# Designing an antibody Fv against a Sneathiella acyl carrier protein

The target is an acyl carrier protein from Sneathiella.

Target sequence: MDNKTSVLNAIQLLSNILECDPQSLSAEDTIETVAQWDSLNHMRLVLHLEEHLNTRLETEDAMTLFTIPAIAALLKKHSA

Starting Fv, with VH and VL each numbered sequentially: VH: EVQLVESGGGLVQPGGSLRLSCAASGFTFSRYPISWVRQAPGKGLEWVSVIFGDIYINYADSVKGRFTISRHNSKNTLYLQMNSLRAEDTAVYYCARRKAGSDVWGQGTTVTVSS VL: DIVMTQSPSFLSASVGDRVTITCRASQGIYTPVAWYQQKPGKAPKLLIYATSKLQSGVPSRFSGSGSGTEFTLTISSLQPEDFATYYCQQLSSSLKYTFGQGTKLEIK

Structure prediction before any mutation:
């Protein structure tokens, strides 16, 4: 999975959780820049990622998921 | 109206303790990241700590082990417990929530650590 | 940790000038940069978030750009109310914030 594809996948995954338009999100977005990205939706994101990846996230990974690039990096890490 | 109001600053001796408060109104602070940011006299901004709901807390290395961020949900208030204070902790302390379209900072509360 | 270094540290300019302030990260960053304006005795005010997005209520003469290690804030035509100190700020993926050391913009 290349970097562009992992970012697009991160955007799609997050927009589904937040119930927002994926076109409203970009690689520059973080938990502070997206109005719908609150603590409840963040917990939903973590649980959904564990289901999607069929694995339990390590504590270090789970504690660094506050940006689109971080989500994308996690998806790329598990894509093989 | 969305507001953050800091309180609890004062003069304290090195090695002493002080608790700062940040009262939020107009929004539920537990849903968003809220940070403490400080500014020493004549110096730039320095991030101190963040709390995000029940799920995450982080600290700057300079305060880790000495400062504790916490909250009281029913009062919509967060706290910064500062222990083992040093002269370099002298600053104006702000609490802040930055969110797209809604950047909110308090007025700041002054902490002076001096003999 | 990432260090954010602003240049210049001081800038003297006239009303109407085009001003550029640069913020350099100590290593390439994937996360965006914000820009703040601070006047004496006041809390900082957000100008730009997500590297290039203008905060509501901020005049369009402010703009931001950059990627990787180099980010810029530009004021296209300086106004009297723009004389202030400017900070860049980076947010890490672990909610750790880093501010640049600041750029003081003074009237010439």
């Amino acid at each position: 999975m290349d970097n562009k594809t992992s970012v697009l996948n991160a955007i799609q995954l997050l927009s589904n959780i937040l119930e927002c338009d994926p076109q409203s999100l970009s690689a520059e977005d973080t938990i502070e820049t997206v109005a719908q990205w609150d603590s409840l939706n963040h917990m939903r994101l973590v649980l959904h990622l564990e289901e999607h990846l069929n694995t339990r996230l390590e504590t270090e990974d789970a504690m660094t998921l506050f940006t689109i690039p971080a989500i994308a990096a996690l998806l790329k890490k598990h894509s093989a | 109206e969305v507001q953050l109001v800091e309180s609890g600053g004062g003069l304290v001796q090195p090695g002493g303790s002080l608790r700062l408060s940040c009262a939020a109104s107009g929004f539920t602070f537990s849903r968003y990241p809220i940070s403490w940011v400080r500014q020493a006299p004549g110096k730039g901004l320095e991030w101190v700590s963040v709390i995000f709901g029940d799920i995450y807390i982080n600290y700057a290395d300079s305060v880790k082990g000495r400062f504790t961020i916490s909250r009281h949900n029913s009062k919509n208030t967060l706290y910064l417990q500062m222990n083992s204070l040093r002269a370099e902790d002298t600053a104006v302390y702000y609490c802040a929530r930055r969110k797209a379209g809604s950047d909110v900072w308090g007025q700041g509360t002054t902490v002076t650590v001096s003999s | 940790d990432i260090v954010m270094t602003q240049s210049p540290s001081f800038l003297s300019a006239s009303v109407g000038d085009r001003v550029t302030i640069t913020c350099r990260a100590s290593q390439g960053i994937y996360t965006p940069v914000a820009w703040y304006q601070q006047k004496p005795g006041k809390a900082p005010k957000l100008l730009i978030y997500a590297t290039s997005k203008l905060q509501s209520g901020v005049p369009s003469r402010f703009s931001g750009s950059g990627s990787g290690t180099e980010f810029t804030l530009t004021i296209s035509s300086l106004q009297p109310e723009d004389f202030a100190t400017y900070y860049c700020q980076q947010l890490s993926s672990s909610l750790k914030y880093t501010f640049g050391q600041g750029t003081k913009l003074e009237i010439k």

All structures here are models, and every effect on binding is a computed estimate that no experiment has tested.

1. Is VH R98→N + VH A100→Y + VL T31→H + VL S94→T worth making in the starting design, our first template? Result: Probably not; binding is predicted to fall sharply. In the template, VH R98 forms a salt bridge with target E32, and VH A100 hydrogen-bonds to the same residue, backbone to backbone. VL T31 rests against target T67, while VL S94 grazes target M63, T64 and F66. The variant cannot be placed reliably on the target. Losing the charge that pairs with E32 is one plausible cause.

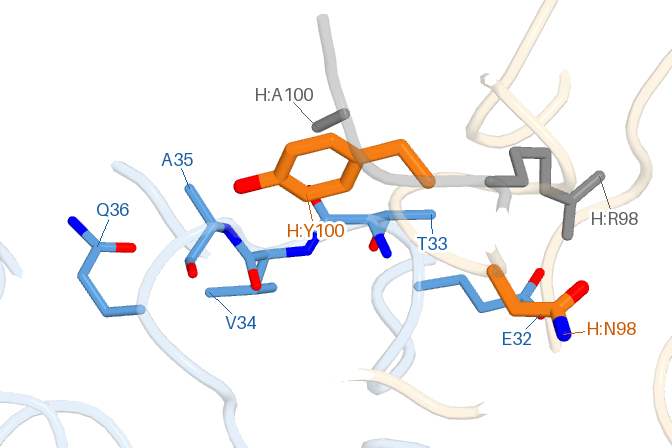
VH A100→Y and R98→N near target E32 and T33, overlaid on the template's pose, with old side chains gray, new ones orange and target residues blue. Only one of the repeated predictions is pictured each time, with dashes for its possible hydrogen bonds; the text follows the consensus of the predictions, so the two can differ.

2. Does VH R31→H + VH F52→H + VH K99→E + VL Y97→G leave the Fv binding better or worse than the template? Result: Much worse, by prediction. VH R31 normally pairs with target D38, and VH F52 lies against target I31, D38, S39, H42 and F66. VH K99 hydrogen-bonds to the backbone of target I31, V34 and W37, and VL Y97 to target E32. No dependable binding mode emerges. Trading positive charge for negative probably suits this acidic surface poorly, and the loss of aromatic contacts may add to the cost.

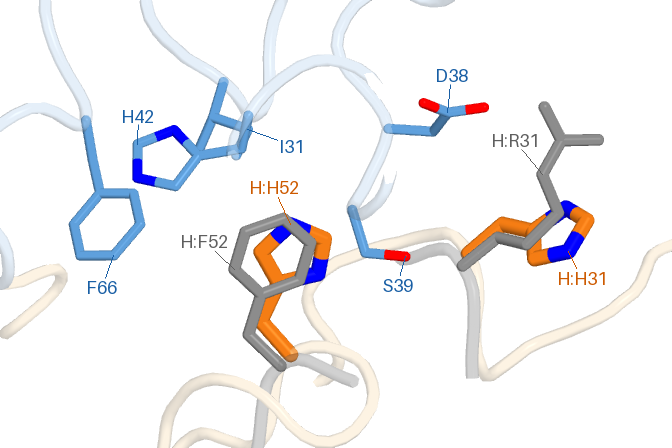
VH F52→H and R31→H with target I31, D38, S39, H42 and F66.

3. Is the VH N58→R + VH A100→K + VL L91→F + VL S93→G variant worse at binding than the template? Result: No, it is predicted to be better. VH N58 has no lasting contact, whereas arginine reaches target E60 for a salt bridge and leans on M63. VL F91 keeps the leucine's contacts with target T30 and E32, and its larger ring adds the nonpolar I31 and F66. VH K100 retains the backbone bond to target E32, while VL G93 gives up the serine's backbone bond to target F66. The new charge pair and fuller packing may explain the gain, though neither is tested alone. This variant becomes the template.

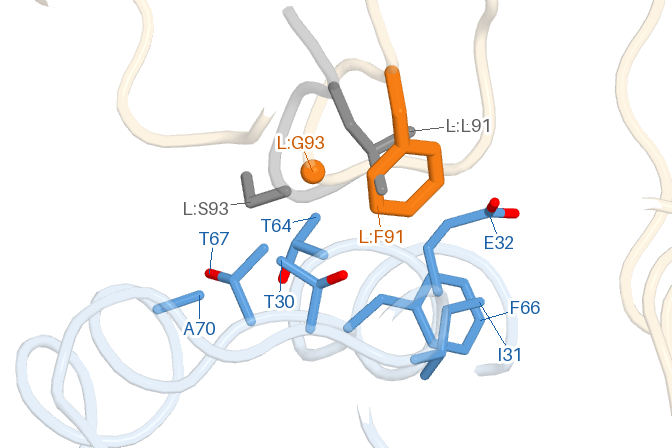
VL S93→G and L91→F with target T30, I31, E32, T64 and F66.

4. Would VH R58→P + VL S94→Y be a step backward? Result: Yes, modelled binding worsens greatly. Proline cannot maintain VH R58's salt bridge to target E60, and it constrains the backbone. Tyrosine puts a large ring where VL S94 only skims target M63, T64 and F66. Either could account for the lack of a credible complex.

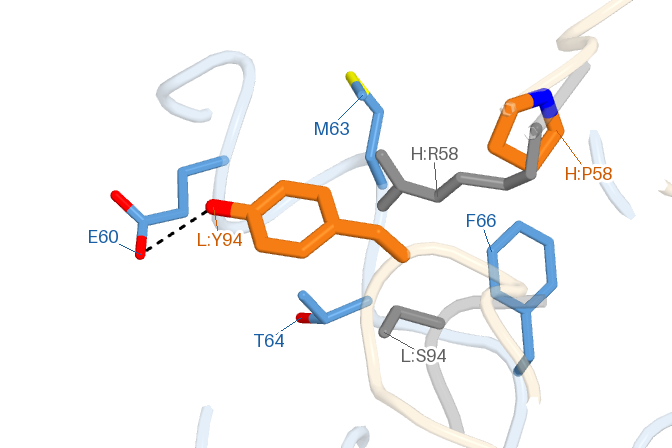
VL S94→Y and VH R58→P with target E60, M63, T64 and F66.

5. What binding outcome is expected from VH G53→D + VH Y56→T? Result: Likely severely impaired relative to the template. VH Y56 spreads across target H42, T59, M63 and F66, a patch that threonine is probably too small to cover. Aspartate adds bulk and negative charge where VH G53 brushes target S39. The variant's position on the target is left uncertain.

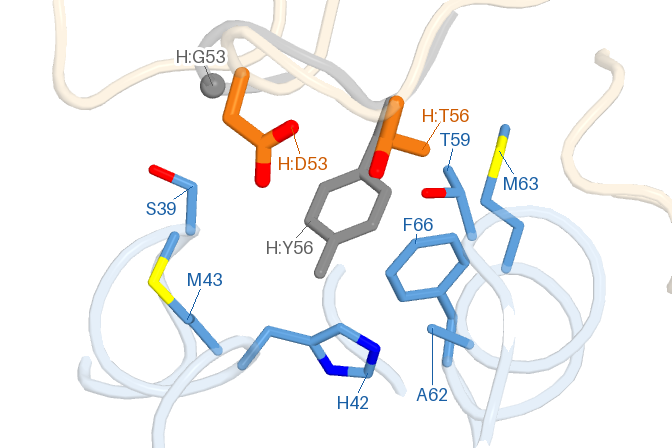
VH Y56→T and G53→D near target S39, H42, T59, M63 and F66, overlaid on the template's pose.

6. Is VH F52→W + VH R98→K + VH K99→F + VL L95→I worth trying? Result: Probably not; a large drop in binding is predicted, with no trustworthy pose. Phenylalanine lacks the amine that VH K99 offers the target backbone. The other mutations preserve chemical character but alter shape, at VH R98's salt bridge to target E32 and where VH F52 and VL L95 meet target F66. Fit may matter here as well as chemistry.

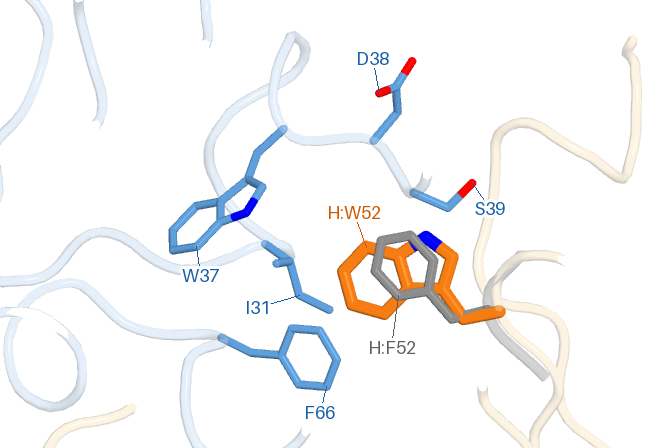
VH F52→W near target I31, D38, S39 and F66, overlaid on the template's pose.

7. Is binding better or worse with VH R31→S + VH F52→Y + VL F91→N + VL L95→I? Result: Far worse in the prediction. Serine cannot replace VH R31's salt bridge to target D38. VH F52, VL F91 and VL L95 all touch target F66, and the mutations respectively add a hydroxyl, swap a ring for an amide and shift a branch point. Disturbing this nonpolar cluster may help explain why no clear pose is found.

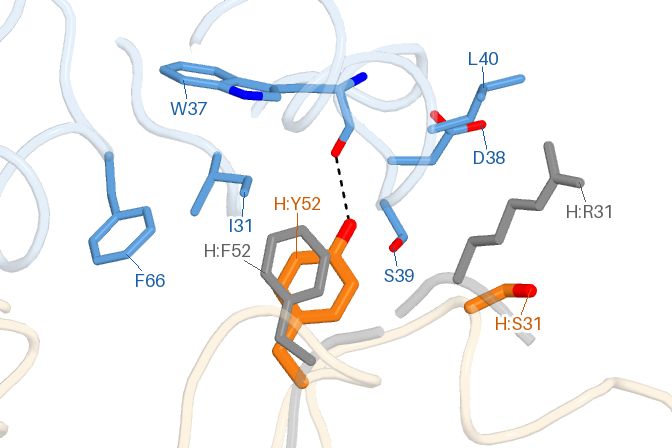
VH F52→Y and R31→S with target I31, D38, S39 and F66.

8. Does the VH F52→L + VH R58→N variant bind less well than the template? Result: Yes, it is predicted to be worse. VH L52 still touches target I31, S39 and F66 but no longer D38. VH N58 loses the arginine's hold on target E60 and M63. VH Y56 gains a hydrogen bond to the backbone of target M63, which apparently does not compensate.

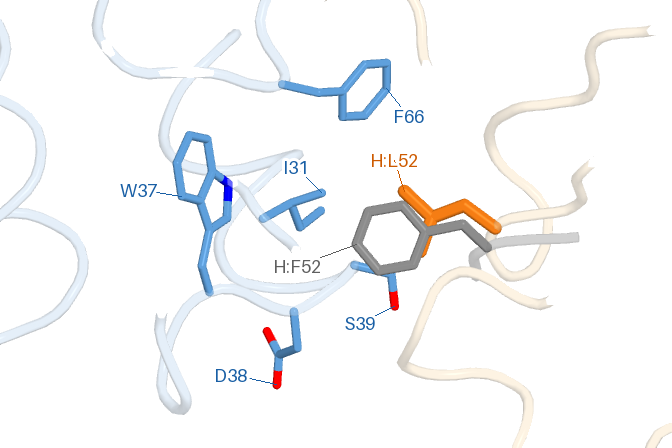
VH F52→L with target I31, D38, S39 and F66.

9. Would VH I57→L + VL P32→I set the binder back? Result: No, predicted binding more or less stands still. Either residue at VH 57 only grazes target M63. VL I32 settles against target E28, which proline merely brushes. VL G93 gains a backbone bond to target F66, while VH K99 loses its bonds to target I31 and W37. These shifts may offset each other, and the template is kept.

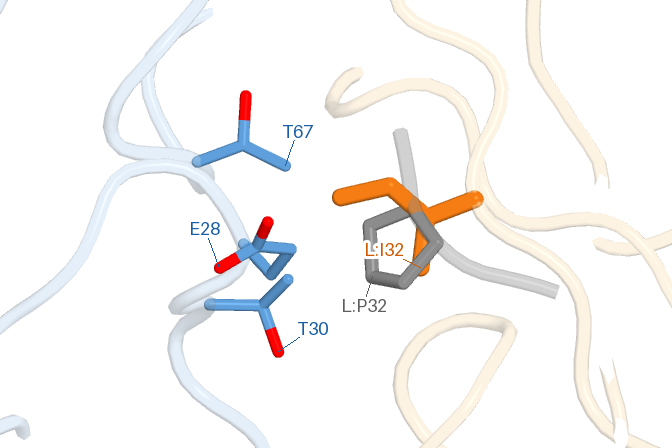
VL P32→I near target E28, T30 and T67, with the template overlaid on the variant's pose.

10. How is VH Y56→W + VL P32→S + VL F91→K + VL S94→F expected to fare? Result: Binding is likely much impaired, and the complex is not reliably modelled. Lysine puts a charge where VL F91 meets target I31 and F66. Larger rings at VH 56 and VL 94 may crowd target M63 and F66. VL P32 has only glancing contacts to lose, but the individual effects cannot be separated.

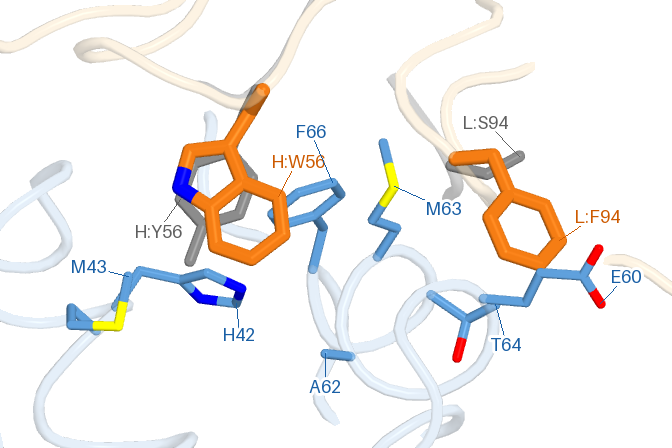
VH Y56→W and VL S94→F with target H42, M63, T64 and F66.

11. Is VL G93→K + VL L95→W worth it? Result: Probably not; binding is predicted to fall a long way. VL G93 runs lightly along target M63 through T67, and VL L95 sits against target F66. Both replacements are much larger, so crowding is a reasonable guess for why no convincing pose remains.

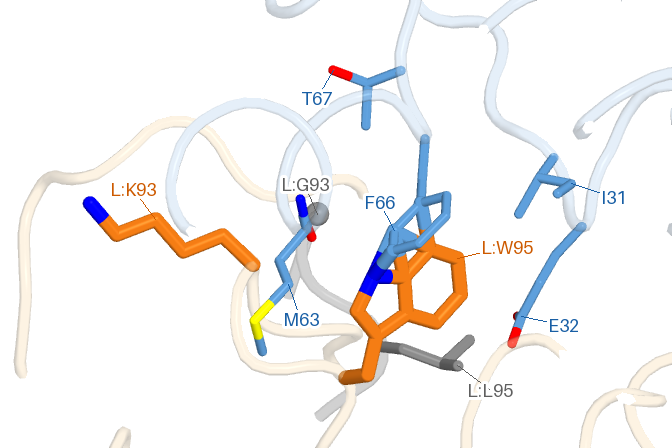
VL L95→W and G93→K with target M63, F66 and T67.

12. With VH R31→S + VH P33→R + VH F52→R + VH R58→A, does the Fv hold the target more or less tightly than the template does? Result: Much less tightly, as modelled, with no well-defined pose. The variant removes the arginines that pair with target D38 and E60. It adds others at VH 33 and VH 52, both beside the nonpolar target I31. The net charge is unchanged, which suggests that the placement of charge matters.

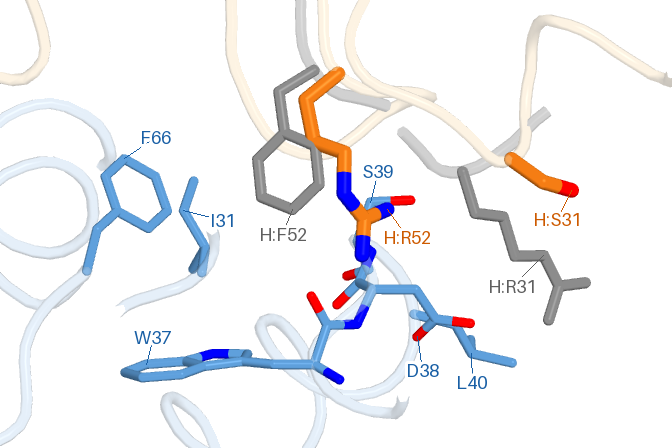
VH F52→R and R31→S near target I31, D38, S39 and F66, overlaid on the template's pose.

13. Is the VH R31→T + VL L95→E variant a poorer binder than the template? Result: Yes, it is predicted to be far poorer. Threonine gives up VH R31's salt bridge to target D38. Glutamate replaces VL L95's nonpolar contact with a charge facing target F66. Both are plausible reasons for the absence of a reliable pose.

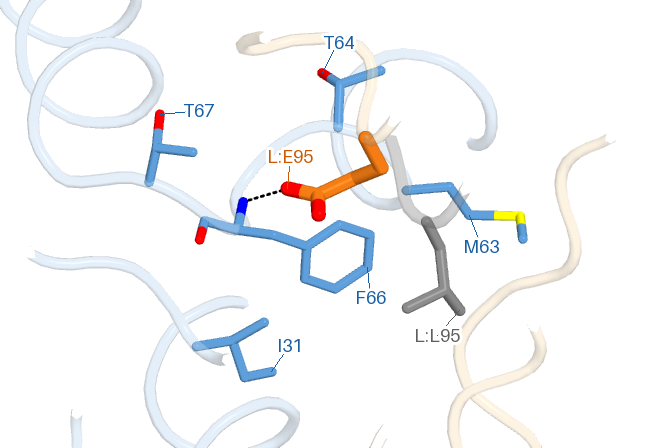
VL L95→E with target I31, M63 and F66.

14. Would VH R58→N + VL F91→E be a step backward? Result: Yes, computed binding worsens sharply. VH N58 again loses target E60 and M63. VL E91 hydrogen-bonds to target T30, but it abandons I31 and F66 and brings its negative charge close to target E32. Repulsion and lost packing probably add to the cost of the missing salt bridge.

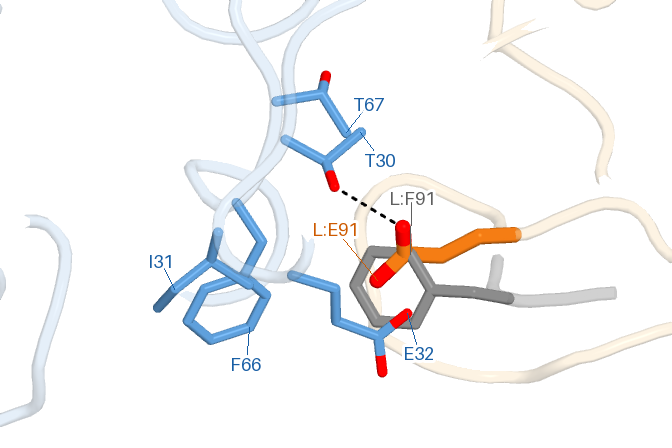
VL F91→E with target T30, I31, E32 and F66.

15. What is the expected effect of VH R58→N + VL Q55→P + VL F91→L + VL S94→F? Result: Binding is likely greatly impaired relative to the template. The reversions at VH 58 and VL 91 remove the arginine at target E60 and the ring at target I31 and F66. The starting design has a pose without either, so this variant's lack of one may involve the new residues. These are a ring at VL 94, near target M63, T64 and F66, and a proline at VL 55, which has no lasting target contact in the template.

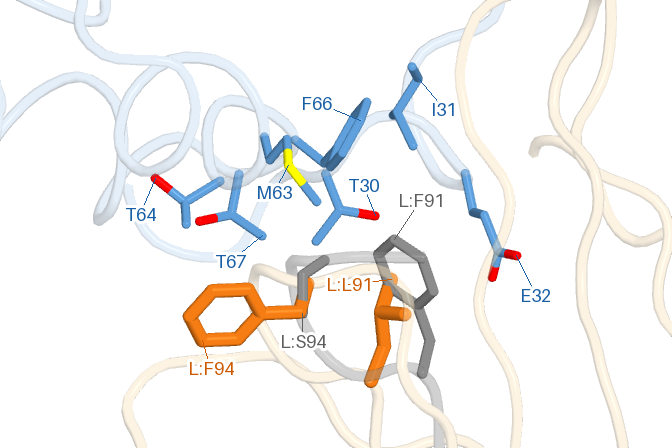
VL F91→L and S94→F with target I31, E32, M63, T64 and F66.

16. Is VL P32→S + VL Q55→A worth making? Result: Probably, yes. A gain in binding is predicted. VL S32 loses the proline's faint contacts with target E28, T30 and T33, and neither residue at VL 55 consistently touches the target. VH K99 also loses its hydrogen bonds to the target backbone, so the contacts do not explain the gain. This variant becomes the template.

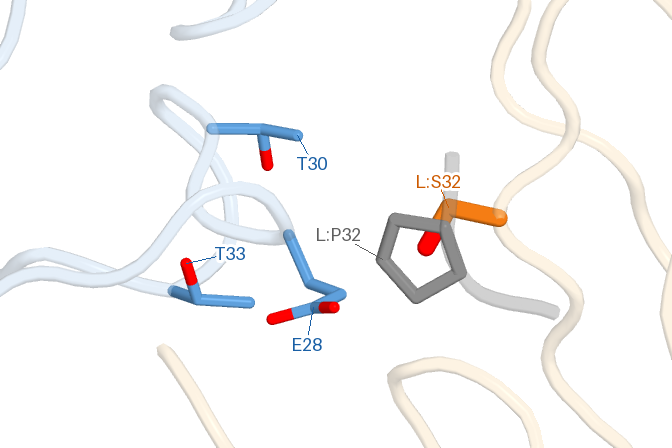
VL P32→S with target E28, T30 and T33.

17. Is binding better or worse after VH R31→T + VH R98→Q + VL F91→N + VL G93→L? Result: Far worse, by prediction, and the pose is uncertain. Neutral residues replace the VH arginines that pair with target D38 and E32. VL 91 loses the ring that lies on target T30, I31 and E32, and VL 93 gains bulk beside target M63 through T67. Any of these could contribute.

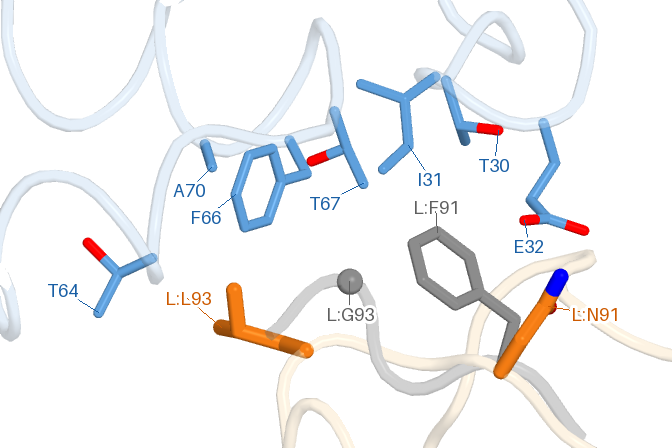
VL G93→L and F91→N near target T30, I31, E32, T64 and F66, overlaid on the template's pose.

The best design is variant 16, which carries VH N58→R + VH A100→K + VL P32→S + VL Q55→A + VL L91→F + VL S93→G. It is predicted to bind far better than the starting Fv, with moderate confidence in the modelled interface.

Final sequence: VH: EVQLVESGGGLVQPGGSLRLSCAASGFTFSRYPISWVRQAPGKGLEWVSVIFGDIYIRYADSVKGRFTISRHNSKNTLYLQMNSLRAEDTAVYYCARRKKGSDVWGQGTTVTVSS VL: DIVMTQSPSFLSASVGDRVTITCRASQGIYTSVAWYQQKPGKAPKLLIYATSKLASGVPSRFSGSGSGTEFTLTISSLQPEDFATYYCQQFSGSLKYTFGQGTKLEIK

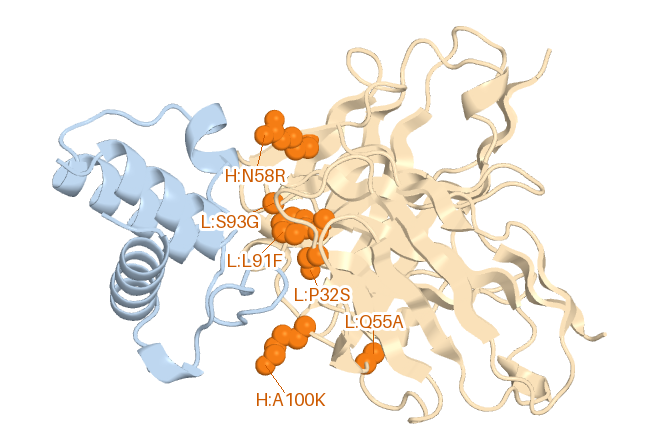
The final complex, with the target pale blue, the binder pale orange and side chains that differ from the start as orange spheres.

What does this target want from a binder? Every variant combines mutations, so the preference at any one position is an inference. The predictions favor arginines placed against the target's acidic residues: VH R31 at D38, VH R58 at E60 and VH R98 at E32. Target E32 also makes hydrogen bonds with VL Y97 and the backbone of VH K100.

They also favor aromatic and nonpolar packing around target I31, M63 and F66, supplied by VH F52, VH Y56, VL F91 and VL L95. At the edge, VL Y30 lies against target T67 and P69 and hydrogen-bonds to the backbone of target E28. Small residues seem to suit VL 93 and VL 94, while VH 57 and VL 32 appear more tolerant.

The models argue against removing those arginines, putting negative charge beside target E32, adding charged or polar groups to the nonpolar cluster, and crowding target M63 and F66 with larger side chains.